Antibody Fv variants against a DUF503 domain-containing protein

The target is a DUF503 domain-containing protein from the Terrabacteria group, possibly a single domain of a longer chain.

Target sequence: MVIGVCTLELSLPAATSLKDKRQVIKSLMARLRNEFNISVAEVGAQDQKQWAVVGVACVSSDRDYAHGLLSHVVNWVQHNRLDCDLADYQVQIM

The site consists mostly of beta strands, including T7, E9 and the stretch from A87 to M94. A loop contributes A45 and Q48, and a helix contributes R63 and H67.

The binder is an antibody Fv that starts as: VH: QVQLVQSGAEVKKPGASVKVSCKASGYFFLASIINWMRQAPGQGLEWMGWIEVQEDEPTYADKFQGRVTFTLDTSISTAYMELSRLRSDDTAVYYCARSHLYVIYPYLTYWGQGTLVTVSS VL: DVVMTQSPLSLPVTLGQPASISCRSSQSLVDSNGVSNLHWYLQKPGQSPQLLIYLALDRYSGVPDRFSGSGSGTDFTLKISRVEAEDVGVYYCMQSIQLPYTFGQGTKLEIK

This is the structural model for those sequences.
Amino acid sequence: MVIGVCTLELSLPAATSLKDKRQVIKSLMARLRNEFNISVAEVGAQDQKQWAVVGVACVSSDRDYAHGLLSHVVNWVQHNRLDCDLADYQVQIM
Amino acid sequence: QVQLVQSGAEVKKPGASVKVSCKASGYFFLASIINWMRQAPGQGLEWMGWIEVQEDEPTYADKFQGRVTFTLDTSISTAYMELSRLRSDDTAVYYCARSHLYVIYPYLTYWGQGTLVTVSS
Amino acid sequence: DVVMTQSPLSLPVTLGQPASISCRSSQSLVDSNGVSNLHWYLQKPGQSPQLLIYLALDRYSGVPDRFSGSGSGTDFTLKISRVEAEDVGVYYCMQSIQLPYTFGQGTKLEIK
Repeated sequence: MVIGVCTLELSLPAATSLKDKRQVIKSLMARLRNEFNISVAEVGAQDQKQWAVVGVACVSSDRDYAHGLLSHVVNWVQHNRLDCDLADYQVQIM
Repeated sequence: QVQLVQSGAEVKKPGASVKVSCKASGYFFLASIINWMRQAPGQGLEWMGWIEVQEDEPTYADKFQGRVTFTLDTSISTAYMELSRLRSDDTAVYYCARSHLYVIYPYLTYWGQGTLVTVSS
Repeated sequence: DVVMTQSPLSLPVTLGQPASISCRSSQSLVDSNGVSNLHWYLQKPGQSPQLLIYLALDRYSGVPDRFSGSGSGTDFTLKISRVEAEDVGVYYCMQSIQLPYTFGQGTKLEIK
């Protein structure tokens, strides 16, 4: 059994309030849950107007499957970012 | 784009101090651990310690405890390393490198370009 | 401190041929999650180190698939399936299981 974890570091340069940022991040997380079989939550920078750290996790019996799934999540975020930018990410398999 | 840009080369005499800067861009500086390494000419890499940016908490390798100080200026996304009581065997290229605070396994992802410090009489 | 030992220290290789670099640690790098805390870096001539392989097995983003890492515990290997000219430089392994972080001595890869 393996656990895949992905950390997404997101920039929201246009956000002017915490309410605006939270709506963007809530929407992103809902869309990720709809597209992928994953668990997702905001895990850092919750008090920042223009930054968010989002954690994604999956479970699998296959390391390559977990890595592939999380790579697709990253690619999806990079290509479907309407109101935030992916500044950095890291994928770790346990 | 994540980037760490270091200050320029320095020449110092034995007994002096040197302060190297490391300016970050393209990521959330407060979600960082800034590591410091050095590489003497023709030698391998040596970890000197790190500073957790959010808490302003340095950790120093025992070899450098008492001679090195890590500081921050978060208003300009910059970390500093100061090494005091310099001696000739402190001649090296000094590097900063980022680890992400919110990952399970922090390791060195992005490196600065290096700063040559030469200590000679 | 954890001692990291690389072999060979000098590696001349023919362009297009495979290369293999060994790294051994003085103690296990496996943590309670079963993860080996071992990383590989390449320092190209005149450049700072760049991450190639993290946690023994995983290629970092943008690293060509001709690079692979293997091993667990105390014995680790970096392989290049077909060496290219841009692969020239010094390869370092690094452990992050405990402080201080420590590096191998480096392996200088050259095209012969």

Binder residues carry H: or L: for the heavy or light chain, and target residues have no prefix. Numbering runs sequentially along each chain. All structures and outcomes here are predictions from a structural model, plausible but untested by experiment.

Replacing a CDR-H1 isoleucine with tyrosine, H:I33Y, raises predicted affinity. Neither side chain keeps a steady contact with the target, so the contacts do not explain the gain. The replacement is carried forward.

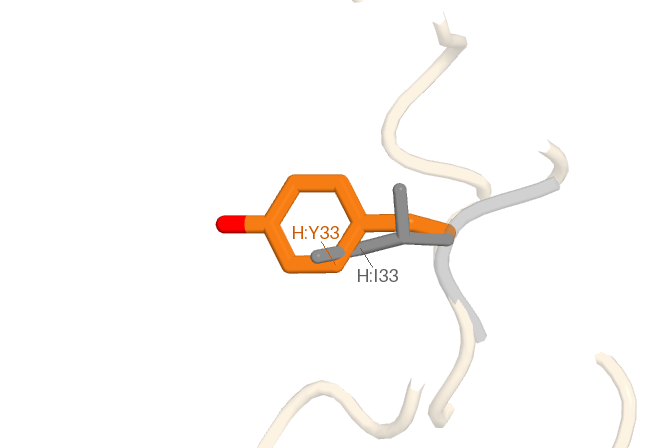
H:I33Y is shown with the old side chain in gray and the new in orange; target residues, blue in close-ups, are too distant to be drawn. Here and below, any dashes link polar atoms that lie close in one sampled model; the discussion ignores those that don't recur across predictions.

The framework replacement L:Y54H leaves predicted affinity about the same and is not kept. Tyrosine lies against V91 and hydrogen-bonds to its backbone, whereas histidine only grazes it. New hydrogen bonds from H:Y107 to Q92 and from L:Y60 to Q90 may offset the loss.

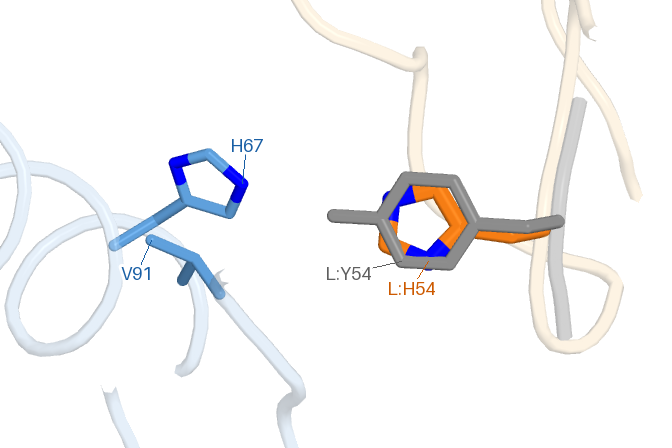
L:Y54H is shown with target residues H67 and V91.

With H:H100A in CDR-H3, the variant is predicted to bind more tightly. Histidine hydrogen-bonds to E9 and Q90; alanine gives up both bonds but still rests against Q90. Elsewhere, L:N33 gains contact with M94 and H:V103 loses contact with T7. Fitting a bulky residue here may cost more than its hydrogen bonds return. The alanine is kept.

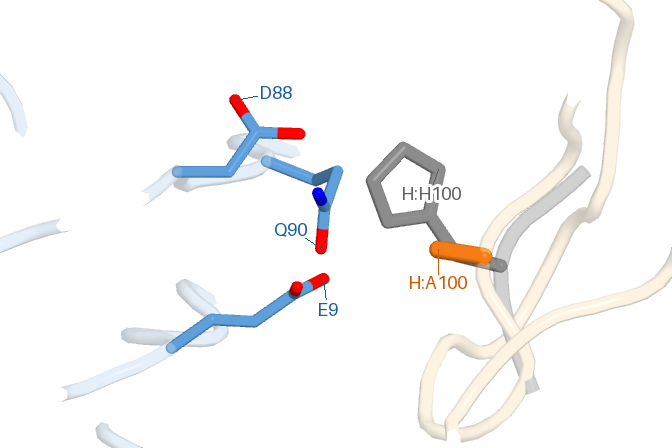
H:H100A is shown with target residues E9, D88 and Q90.

Together, H:L30G in CDR-H1 and L:Y60Q in CDR-L2 make a better predicted binder. Neither position has a lasting target contact before or after, so the contacts offer no explanation, and neither replacement can be credited alone. Both join H:I33Y and H:H100A in the best design so far.

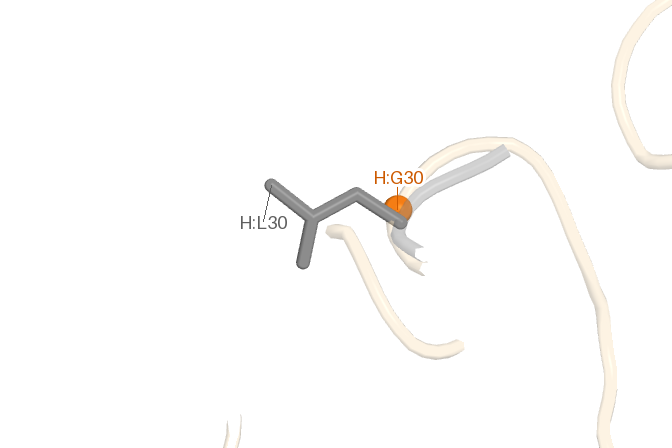
H:L30G is shown, with no target residue near enough to draw.

H:Y105Q in CDR-H3 lowers predicted affinity and is dropped. The backbone hydrogen bond to Q92 survives, but glutamine does not reproduce the tyrosine's packing against Q92 and M94. The broad aromatic face probably suits these side chains better than a flexible amide does.

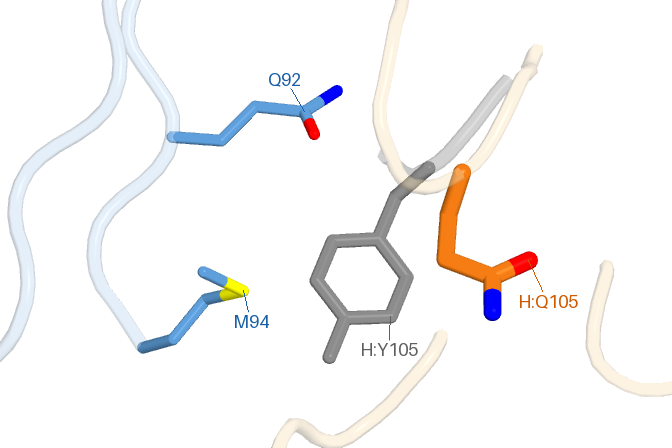
H:Y105Q is shown with target residues Q92 and M94.

The CDR-L2 pair L:L55S and L:D58T is predicted to bind far more weakly and is set aside. At L:55, packing against Q92 becomes a hydrogen bond. At L:58, the salt bridge to R63 disappears, and threonine only brushes H67 and V91. L:S61 gains packing with Y89, but H:V2 loses its contact with D88, H:A100 with Q90, and H:I104 with V5. Losing the charge pair is a plausible cause, although this variant cannot separate it from losing the leucine.

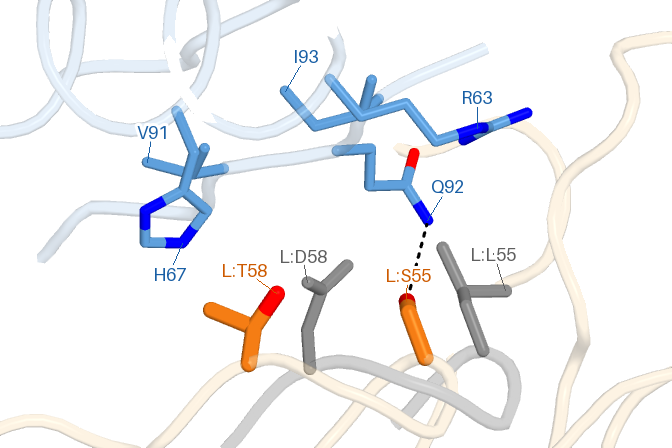
L:L55S and L:D58T are shown with target residues R63, H67, V91, Q92 and I93.

In the same loop, L:L57S makes little difference to predicted affinity. Leucine leans on R63, which serine hardly reaches, and the contact between L:N33 and M94 also goes. Neither contact appears essential. The best design so far retains leucine.

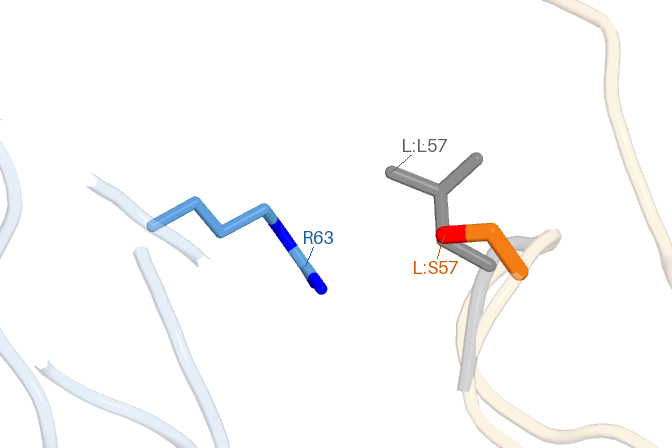
L:L57S is shown with target residue R63.

Combining H:Y107L and H:Y110V in CDR-H3 gives a comparable predicted binder, and neither is adopted. H:Y107 only skims Q92, while leucine settles against Q90. Valine at H:110 loses both the tyrosine's hydrogen bond and its packing with D88. H:V103 regains T7, and H:A100 loses Q90. The gains and losses may cancel, or each may be small.

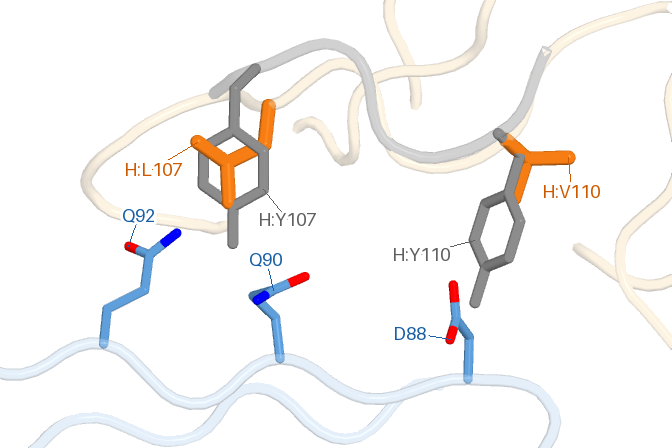
H:Y107L and H:Y110V are shown with target residues D88, Q90 and Q92.

The H:Y105R variant is less likely to bind, by the model, so tyrosine stays. Like glutamine, arginine preserves the backbone hydrogen bond to Q92 but loses the side-chain packing with Q92 and M94. This suggests that a long polar side chain is no substitute for the ring.

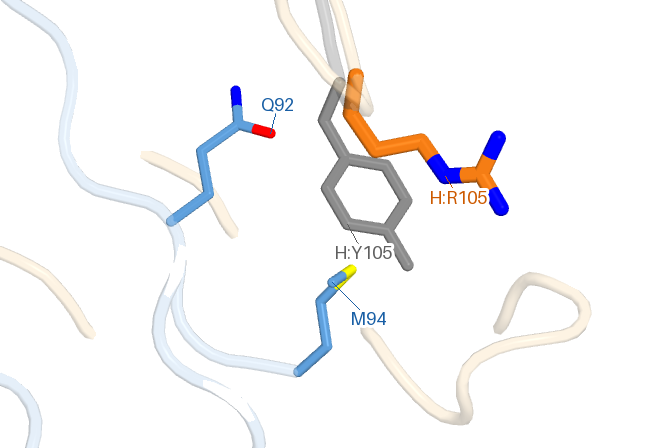
H:Y105R is shown with target residues Q92 and M94.

Predicted affinity is essentially unchanged by L:L57N, which is not kept. Asparagine hydrogen-bonds to R63 where leucine simply lies against it. Taken with the serine result, this points to a position that tolerates different sizes and polarities.

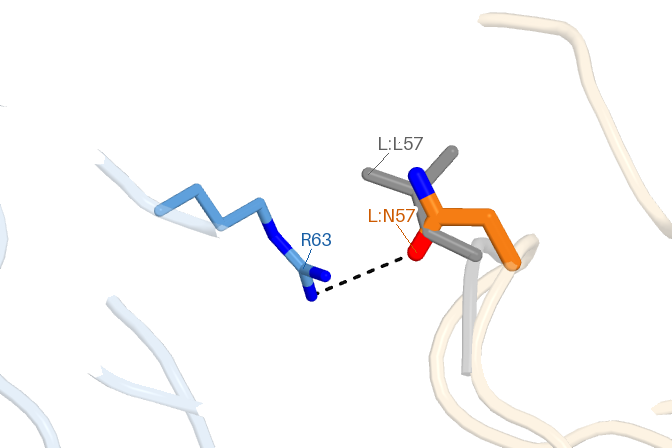
L:L57N is shown with target residue R63.

With L:S61V in CDR-L2, the variant is predicted to bind about as tightly as the best design so far. Serine's hydrogen bond to Y89 gives way to nonpolar contact with the same residue. A tyrosine offers both a hydroxyl and a ring, which may make this an even trade. Serine stays.

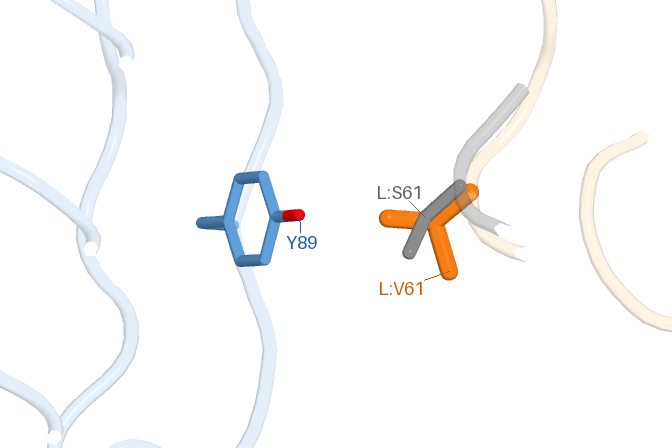
L:S61V is shown with target residue Y89.

H:Y27D in CDR-H1 yields a far poorer predicted binder and is dropped. Tyrosine has only glancing contact with E9 and W51, and aspartate sits against Q50 instead. The neighboring H:F28 loses A45 and Q48, and H:V2 loses D88, while H:Y102 picks up A45 and H:V103 picks up T7. The tyrosine may support the loop shape that positions H:F28. A negative charge near E9 could also be unfavorable.

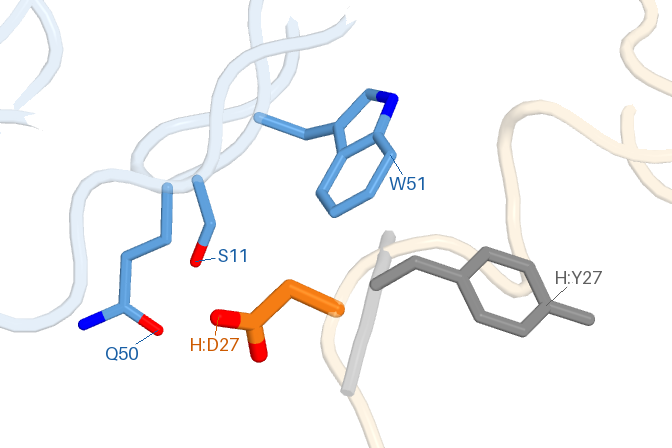
H:Y27D is shown with target residues S11, Q50 and W51, with the old binder laid onto the new pose.

Predicted affinity falls with H:A100L, so alanine remains. Leucine reaches T7 and E9 as well as Q90, H:V103 contacts T7, and H:Y107 hydrogen-bonds to Q90. The added contacts do not account for a decline. Since histidine and leucine both touch more of the target than alanine yet fare worse, limited room is a reasonable inference.

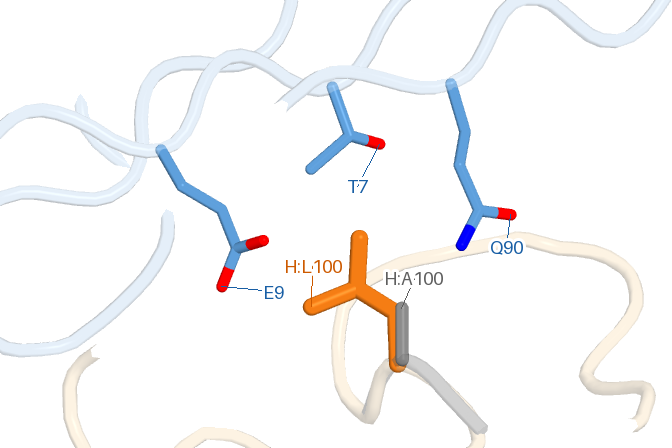
H:A100L is shown with target residues T7, E9 and Q90.

By the model, the L:S61M variant is about as likely to bind as the best design so far, and it is not adopted. Methionine, like valine, exchanges the hydrogen bond to Y89 for packing, and its extra length brings no evident benefit.

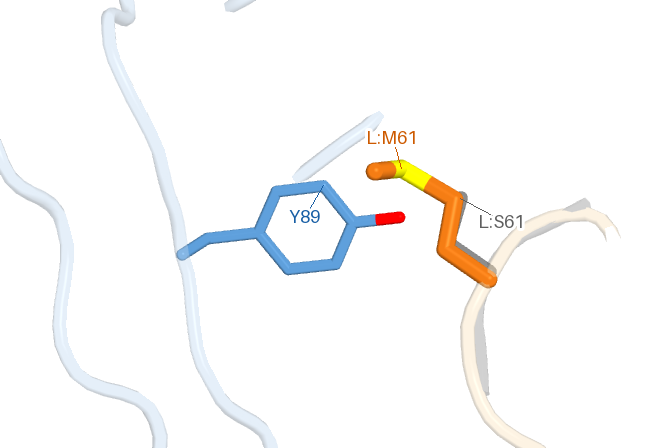
L:S61M is shown with target residue Y89.

The CDR-H3 pair H:I104N and H:Y105W has much lower predicted affinity and is discarded. Isoleucine nestles against V5 and M94, whereas asparagine holds no steady contact. Tryptophan still covers Q92 and M94, but both positions lose their backbone hydrogen bonds to Q92. A polar residue may be unable to anchor the loop on this nonpolar patch, or the larger ring may displace the backbone; the variant does not distinguish these.

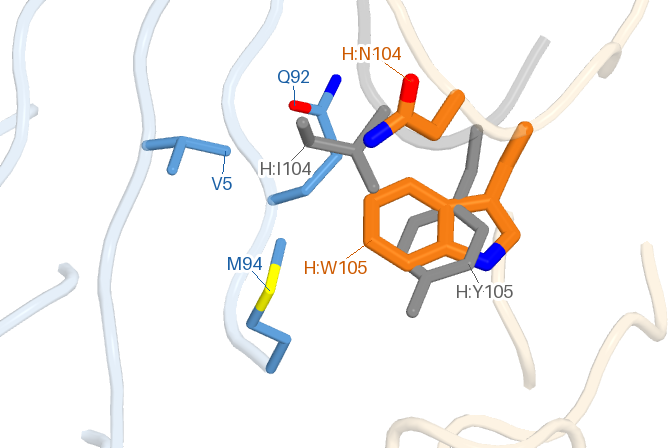
H:I104N and H:Y105W are shown with target residues V5, Q92 and M94.

H:I104V leaves predicted affinity about level. Valine preserves the contacts with V5 and M94 and the backbone hydrogen bond to Q92, so a slightly smaller branched, nonpolar side chain seems sufficient. Isoleucine is retained.

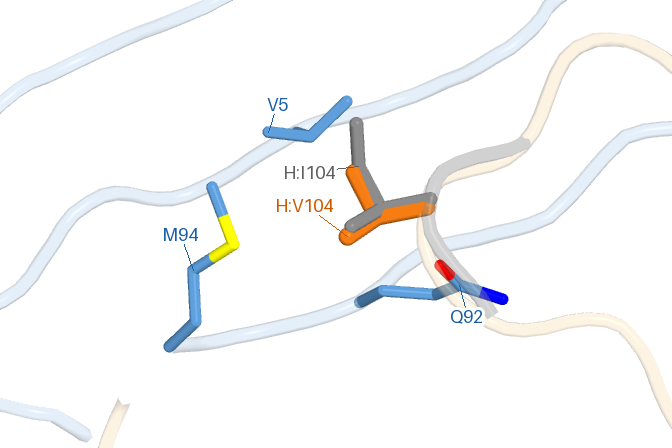
H:I104V is shown with target residues V5, Q92 and M94.

The best design overall carries H:L30G, H:I33Y, H:H100A and L:Y60Q. It is a far better predicted binder than the start, and its interface is modelled with confidence.

Final sequence: VH: QVQLVQSGAEVKKPGASVKVSCKASGYFFGASYINWMRQAPGQGLEWMGWIEVQEDEPTYADKFQGRVTFTLDTSISTAYMELSRLRSDDTAVYYCARSALYVIYPYLTYWGQGTLVTVSS VL: DVVMTQSPLSLPVTLGQPASISCRSSQSLVDSNGVSNLHWYLQKPGQSPQLLIYLALDRQSGVPDRFSGSGSGTDFTLKISRVEAEDVGVYYCMQSIQLPYTFGQGTKLEIK

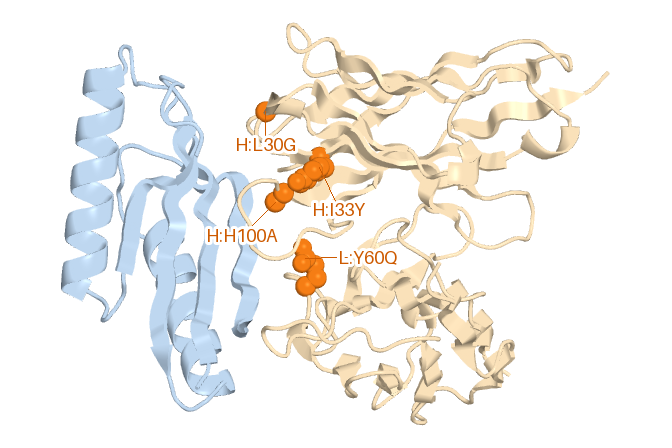
The final complex is shown with the target in pale blue, the binder in pale orange and the side chains that differ from the start as orange spheres.

The predictions favor a CDR-H3 that holds Q92 through backbone hydrogen bonds, with a branched nonpolar residue at H:104 against V5 and M94 and tyrosine at H:105 against Q92 and M94. They favor a small residue at H:100 beside Q90, tyrosine at H:27, and keeping L:L55 against Q92 together with the acidic L:D58 opposite R63. Away from direct contact, they prefer H:Y33 and the pairing of H:G30 with L:Q60. The modelled interface also includes salt bridges from H:R98 to E9 and D88, aromatic packing of H:F28 with A45, Q48 and W51, and of H:Y102 with V43, G44 and V53, though no variant replaces these residues.

L:54, L:57 and L:61 accept the replacements tried without clear predicted gain, as do H:107 and H:110 when changed together. The predictions disfavor bulk at H:100, flexible polar side chains at H:105, aspartate at H:27, and the pairs L:L55S with L:D58T and H:I104N with H:Y105W.